Nanobody variants against an ArnR1-like winged helix-turn-helix domain-containing protein

The target was an ArnR1-like winged helix-turn-helix domain-containing protein: MTRRDRLEIIYDILSIIRKHGNSILPTPLLRFSNLSTQNFNRYMDELVKKGLVREIQDESGRRYYSLTDKGFRFLEKYQKIREFIEEFGL

The starting nanobody, numbered sequentially along its chain, was: QVQLQESGGGLVQPGGSLRLSCAASGFTIRDYVMSWVRQAPGEGREWVSSIIPRVGTTYYADSVKGRFTIARDNVKNTLYLLMDSLKSDDTAVYYCARIDQKRARISWGQGTQVTVSS

Co-folded model of the target and the binder:
């Protein structure tokens, strides 16, 4: 597959954030996402504005992306939809 | 002052069970996203499970679904991870984490070692 659709990209980003301790630095997230910096920034701005992702700080002041409750719920629902579609061979 | 104290780790055989505890002080655990995260030697941190504030919806990594249960005791202000059917791949230091979404902060406990070996 040479290109992911928009929902696939969102799912991948949220999955990477959750997988890495639900707290990942922007640079590793960009790298794992397989997106250009411009596209990455556009997706992250949207995910933060839509309330699926939040920036958080640890005690040393490092800033991470983390999933909100809405972000966790999105991942769970999306996975159920994928499983449902796969049930019918689609 | 926010404090998280994990306990209950140890050495266990494959197929065994453990209950991890995370005693919380300085905040009410019901009001925060509480999580378990683990780190095996030479690996990055791996998310295990989370419980959402108030309503208490739970989420699990695929690798632990059906075997691990996150639970919250609001009276004792303590988070639990009940681990069943343990495998060698579950060997790690397990950390309790609190995410304060309003202040955009994450806090960690010191960790407790779980070792699963035959």
């Amino acid at each position: 597959m040479t290109r992911r659709d928009r929902l696939e990209i969102i799912y991948d980003i949220l999955s990477i954030i959750r997988k890495h301790g639900n707290s990942i630095l922007p640079t590793p997230l960009l790298r794992f996402s397989n997106l250009s910096t411009q596209n990455f920034n556009r997706y992250m701005d949207e995910l933060v504005k839509k309330g699926l992702v939040r920036e958080i700080q640890d005690e040393s002041g490092r800033r991470y992306y983390s999933l909100t409750d809405k972000g966790f719920r999105f991942l769970e629902k999306y996975q159920k939809i994928r499983e449902f579609i796969e049930e019918f061979g689609l | 002052q926010v404090q998280l104290q994990e306990s209950g780790g140890g050495l266990v055989q494959p197929g065994g069970s453990l209950r991890l505890s995370c005693a919380a002080s300085g905040f009410t655990i019901r009001d925060y996203v509480m999580s378990w995260v683990r780190q095996a030697p030479g690996e990055g941190r791996e998310w295990v499970s989370s419980i959402i504030p108030r309503v208490g919806t739970t989420y699990y990594a695929d690798s632990v679904k059906g075997r691990f249960t996150i639970a919250r005791d609001n009276v004792k202000n303590t988070l639990y991870l009940l681990m069943d059917s343990l495998k060698s791949d579950d060997t790690a230091v397990y950390y309790c984490a609190r995410i304060d979404q309003k202040r955009a902060r994450i806090s960690w406990g010191q960790g407790t070692q779980v070792t699963v070996s035959s």

All structures and effects on binding described here were computed, and none was measured in an experiment.

Trial 1 made the substitutions I52→V + Q101→L in the starting design and ranked worse. Binder I52 in CDR2 had rested against target D69, while Q101 in CDR3 lay against target R54 and formed a backbone hydrogen bond to it. The variant could not be placed reliably on the target, so its contacts offered no explanation. The starting design remained the template, the best design so far on which each trial was built.

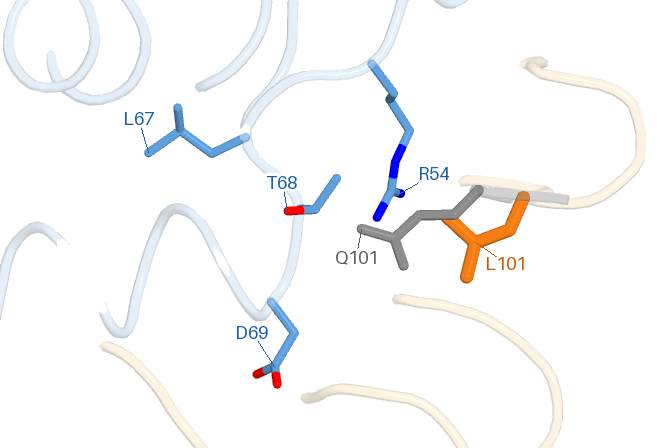
Q101→L near target R54, L67, T68 and D69, with the old side chain in gray, the new one in orange and target residues in blue. Dashes in these pictures mark polar contacts in a single prediction; the description keeps to bonds found in a majority of the models.

Trial 2, I52→M + R105→L, was predicted to bind far better. Binder M52 kept the contact with target D69 and also reached F72, plausibly because the longer, flexible methionine could settle against the aromatic ring. In CDR3, L105 touched target Q57 as arginine had. Elsewhere, binder I106 gained contact with target Y64, and binder W108 with target D58 and Y64. Neither substitution was tested alone, and both entered the template.

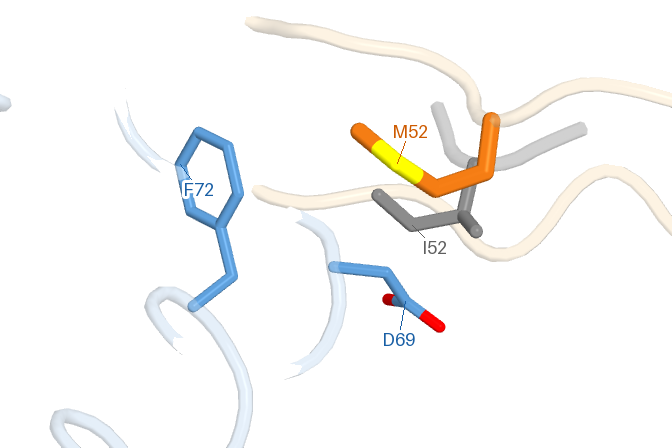
I52→M beside target D69 and F72.

Trial 3 introduced V33→E + I99→L and was predicted to boost binding. Binder V33 in CDR1 had lacked a steady partner, whereas E33 formed a salt bridge with target R54. In CDR3, L99 kept target I56 and added R54, so either charge pairing or closer packing around that arginine may have helped. Among other shifts, binder L105 spread onto target D58 and E59, and binder Q101 eased away from target R54. Both substitutions were carried forward.

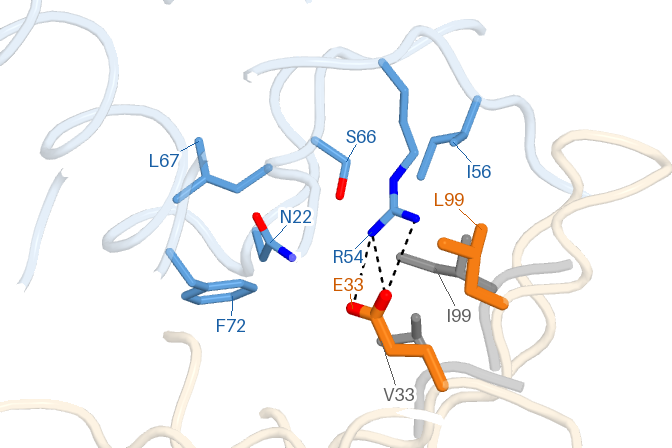
V33→E and I99→L among target residues including R54, I56 and F72.

Trial 4, Y59→L + R103→N, gave a poorer predicted binder. In the template, Y59 of CDR2 hydrogen-bonded to target D69 and lay across D69, F72, R73 and E76 on a target helix. Leucine, shorter and without a hydroxyl, kept only F72. Binder R103 had merely grazed target Q57, and N103 had no steady contact, which made the missing tyrosine the likelier cause.

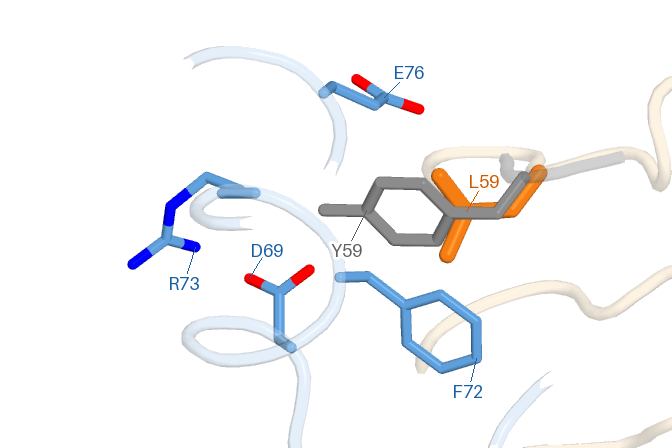
Y59→L beside target D69, F72, R73 and E76.

Trial 5 combined Y59→L + I106→L and ranked far worse. Binder L59 again held only target F72. In CDR3, L106 preserved the backbone hydrogen bond with target Q57 and the contact with I56, but lost D58. That loss may have added to the cost of removing the tyrosine, although the comparison with trial 4 was blurred by that trial's substitution at binder position 103.

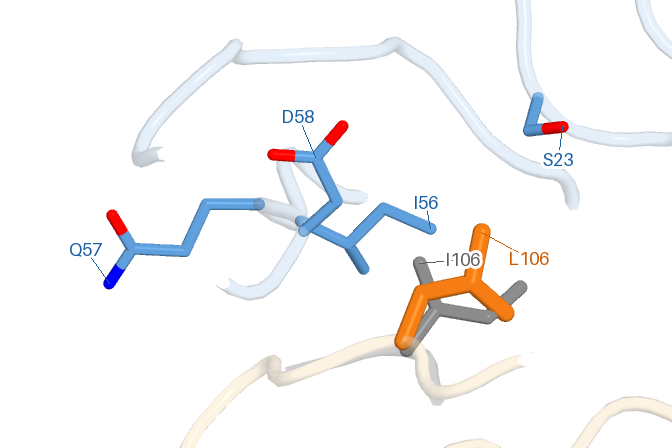
I106→L near target S23, I56, Q57 and D58.

Trial 6, L99→I + Q101→D + L105→R, was predicted to bind better. Binder Q101 had only brushed target R54, but D101 formed a salt bridge with it, joining binder E33. The other substitutions restored starting residues: I99 touched target R54 and I56 as leucine had, and R105 kept target Q57 while giving up D58 and E59. Binder S107 also lost a hydrogen bond to target E59. The new charge pair was the most plausible benefit, though it was not isolated. This variant became the template.

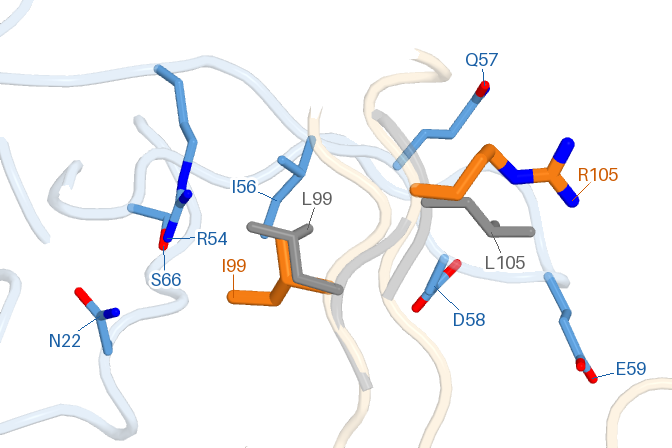
L99→I and L105→R with target residues including R54, I56, Q57, D58 and E59.

Trial 7 made M52→R + Y59→L + A104→Y and was predicted to diminish binding greatly. Binder R52 gained a salt bridge with target D69 but left F72, while binder L59 lost target D69 and E76. In CDR3, Y104 added contact with target I56, yet binder W108 parted from target D58 and Y64. The new contacts apparently could not make up for the poorer coverage of the helix and the other losses.

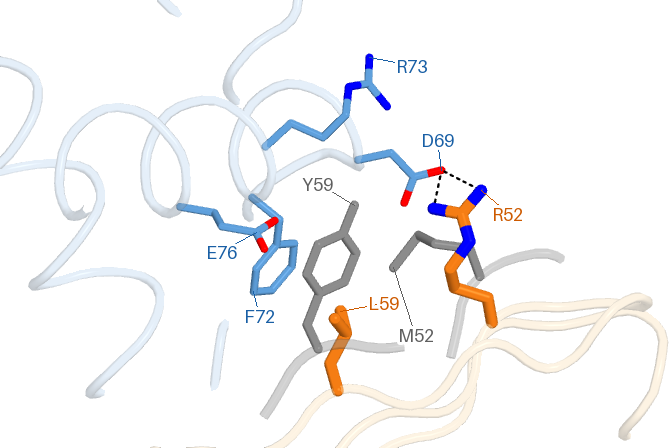
M52→R and Y59→L beside target D69, F72, R73 and E76.

Trial 8, R54→N + R105→L in the binder, ranked about the same, and the template was kept. The binder's own position 54, in CDR2, had no steady target contact with either side chain, and both arginine and leucine at 105 touched target Q57. This suggested that the gain in trial 2 had owed more to M52 than to L105.

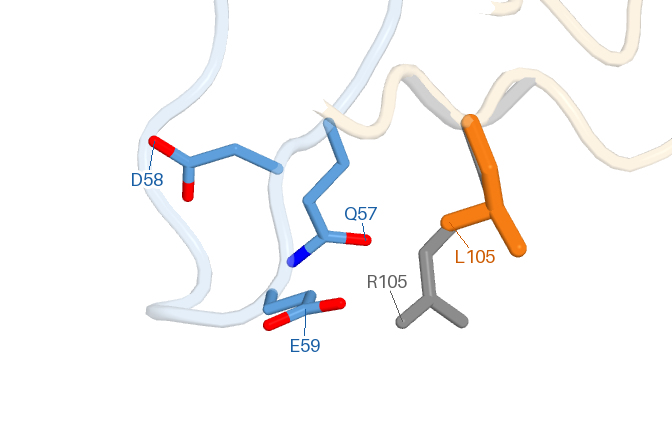
R105→L near target Q57, D58 and E59.

Trial 9 introduced Y59→K + I106→N and gave a far poorer predicted binder. No reliable arrangement of the complex emerged, so the new contacts were unknown. The substitutions removed both the aromatic ring that had lain against target F72 and the hydrophobic side chain beside target I56, which may have weakened both patches at once.

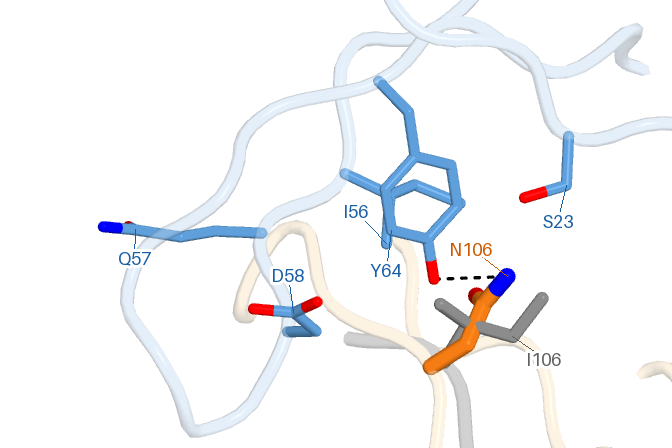
I106→N with target S23, I56, Q57, D58 and Y64.

Trial 10, M52→S + R105→Q, was predicted to bind worse. The small binder S52 no longer reached target F72 and scarcely met D69, while Q105 only skimmed target I56 and Q57. A hydrogen bond from binder framework residue D62 to target Q79 also disappeared, but that had happened without evident cost in trial 8. Thinner packing, particularly at position 52, was the likelier explanation.

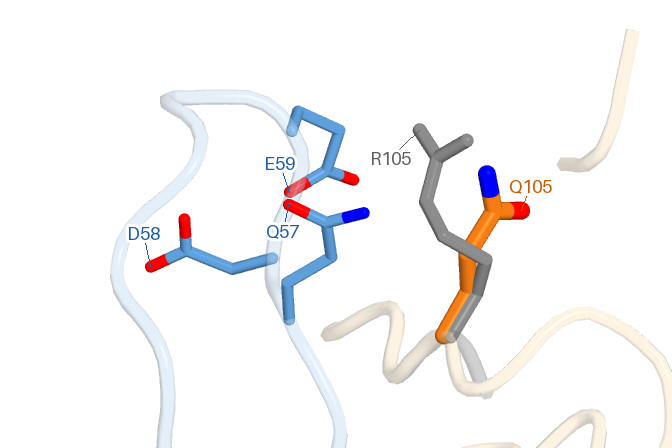
R105→Q near target Q57, D58 and E59.

Trial 11 combined E33→V + Y59→M and ranked far worse. The nanobody shifted on the target. Binder V33, unable to form the salt bridge with target R54, sat against D69 and F72 instead, and binder M59 retained only target E76. Framework W47 lost target G21, N22 and F72 while gaining contact with K19. Removing the charge pair and the tyrosine together seemed to unsettle the whole binding face.

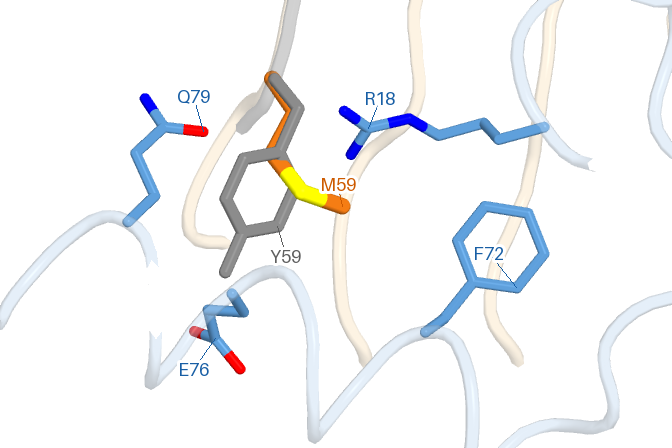
Y59→M near target R18, F72, E76 and Q79, with the old binder laid onto the new pose.

Trial 12, E33→S + S50→T, was predicted to diminish binding. Binder S33 had no steady contact where glutamate had paired with target R54. In CDR2, T50 made fuller contact with target F72 than serine had, but binder I99 lost its packing against target R54, as did binder Y59 against target D69. The result was consistent with a useful salt bridge at position 33, though a cost from threonine could not be excluded.

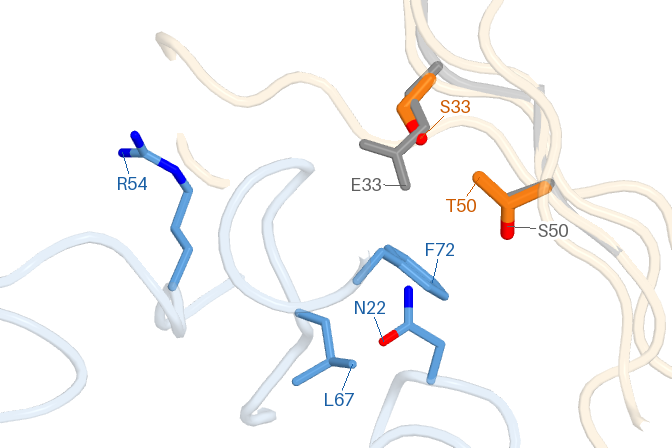
E33→S and S50→T with target N22, R54, L67 and F72.

Trial 13 made R105→K + I106→L and left predicted binding essentially unchanged, so the template stayed. Binder K105 touched target I56 and Q57 only lightly. L106 kept target I56 and the backbone hydrogen bond with Q57 while exchanging D58 for Y64, and binder W108 lost target D58 and Y64. Leucine thus appeared tolerable at 106 in this setting, which argued against blaming it alone for trial 5.

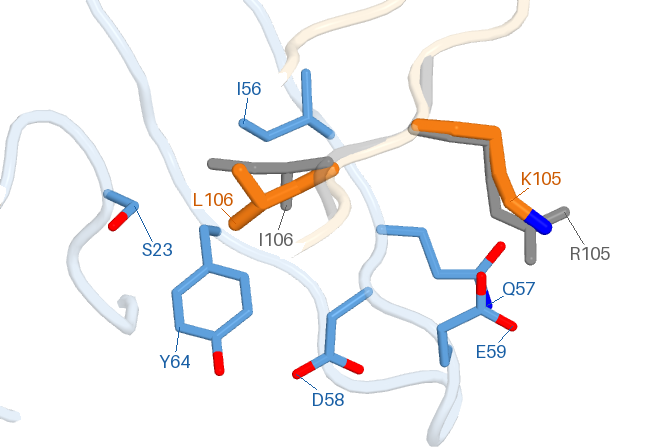
R105→K and I106→L among target residues including I56, Q57, D58 and Y64.

Trial 14, S50→W + I106→Y, was predicted to bind far worse. The nanobody moved, with W50 lying against target N22 and F72, and Y106 keeping target I56 but losing D58 and the backbone hydrogen bond with Q57. Framework R45 and W47 lost their backbone hydrogen bonds with target G21 and K19, respectively. The bulky rings probably did not fit the original arrangement, and new polar contacts with target R18 did not compensate.

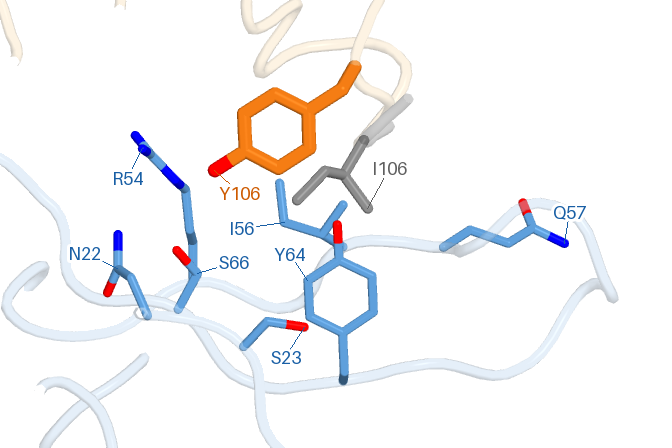
I106→Y among target residues including I56, Q57 and Y64.

Trial 15 introduced Y59→N + S107→N and gave a much poorer predicted binder. Although polar, binder N59 did not reproduce the hydrogen bond to target D69 and touched only F72, presumably for lack of reach. In CDR3, N107 gained a hydrogen bond to target E59, which serine had hardly touched, while neighboring W108 lost target D58 and Y64.

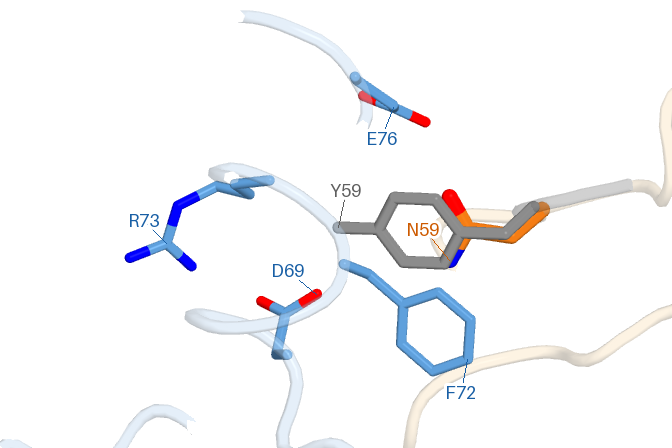
Y59→N beside target D69, F72, R73 and E76.

Trial 16, S50→I + Y59→E, ranked far worse. Binder I50 settled against target F72, and the new glutamate formed a salt bridge with target R73. However, the glutamate also brought negative charge close to target E76 and gave up the tyrosine's packing and hydrogen bond. Those costs probably outweighed the new charge pair.

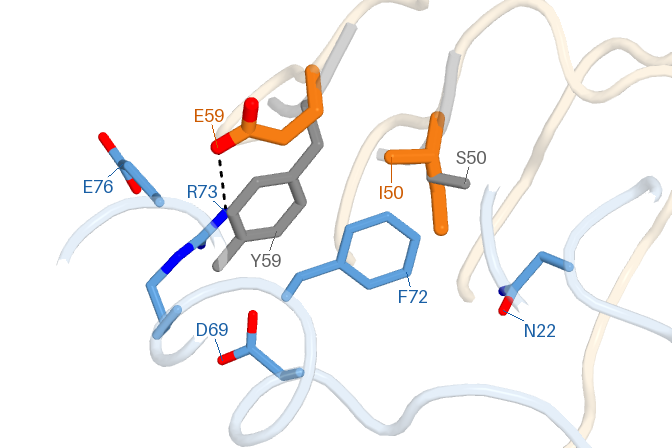
S50→I and Y59→E with target N22, D69, F72, R73 and E76.

Trial 17 made D31→N + P53→A + V55→D and was predicted to bind about as well as the template, which was retained. Binder position 31 in CDR1 and positions 53 and 55 in CDR2 had no steady target contact before or after, which likely explained their tolerance.

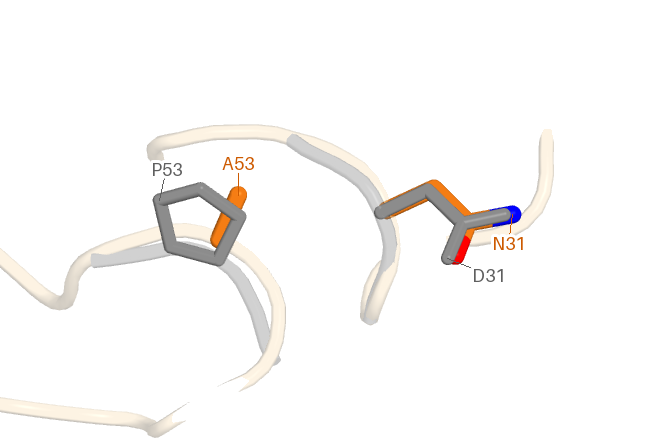
D31→N and P53→A, with no target residue close enough to be drawn.

Trial 18, Y59→E + I106→L, was predicted to diminish binding sharply. The binder's new glutamate touched target F72 but sat near the like charges of D69 and E76. Binder L106 made the same contacts as in trial 13, and W108 again lost target D58 and Y64. Because those changes had been tolerated there, replacing the tyrosine with an acid was the more probable cause.

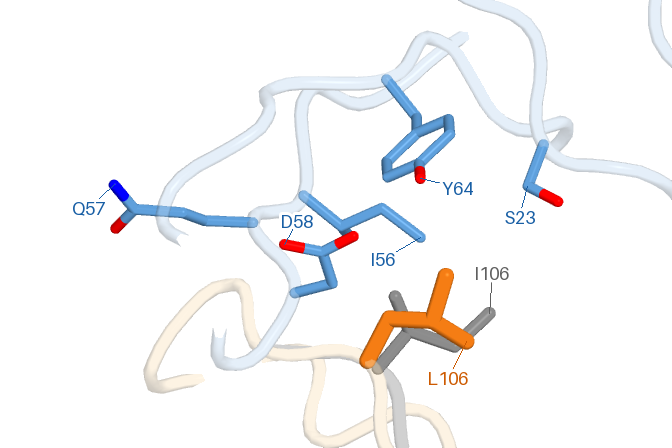
I106→L with target S23, I56, Q57, D58 and Y64.

The best design overall was the template from trial 6. It differed from the start by V33→E + I52→M + Q101→D, ranked far better than the start, and had a confidently predicted interface.

Its sequence was: QVQLQESGGGLVQPGGSLRLSCAASGFTIRDYEMSWVRQAPGEGREWVSSIMPRVGTTYYADSVKGRFTIARDNVKNTLYLLMDSLKSDDTAVYYCARIDDKRARISWGQGTQVTVSS

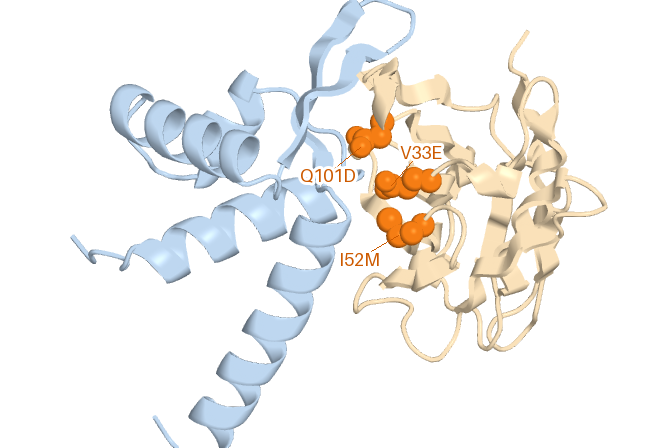
The whole final complex, with the target in pale blue, the binder in pale orange and the side chains that differ from the start as orange spheres.

Against this target, the predictions favored a binder that covered the helix around target D69 and F72 with a long, flexible hydrophobic side chain at position 52 and a tyrosine at 59. Methionine at 52 reached both residues, and Y59 combined broad packing with a hydrogen bond to target D69. Every variant lacking that tyrosine ranked worse or far worse, though each also carried another substitution. The predictions likewise favored acidic side chains at binder positions 33 and 101, both paired with target R54.

Along the target strand, the favored side chains were medium-sized aliphatic ones at binder positions 99 and 106, next to target I56, with the backbones of A104 and I106 hydrogen-bonded to target Q57. The framework completed the modelled interface, with V37, R45 and W47 meeting the target stretch from R18 to N22. Binder position 105 accepted arginine, leucine or lysine, and positions 31, 53, 54 and 55 tolerated the substitutions tried. The predictions argued against shrinking position 52, removing the acid at 33, putting an acid at 59 near target D69 and E76, or introducing bulky rings at 50 and 106 together. New salt bridges and hydrogen bonds did not improve predicted binding in variants that also gave up the tyrosine's coverage of the helix.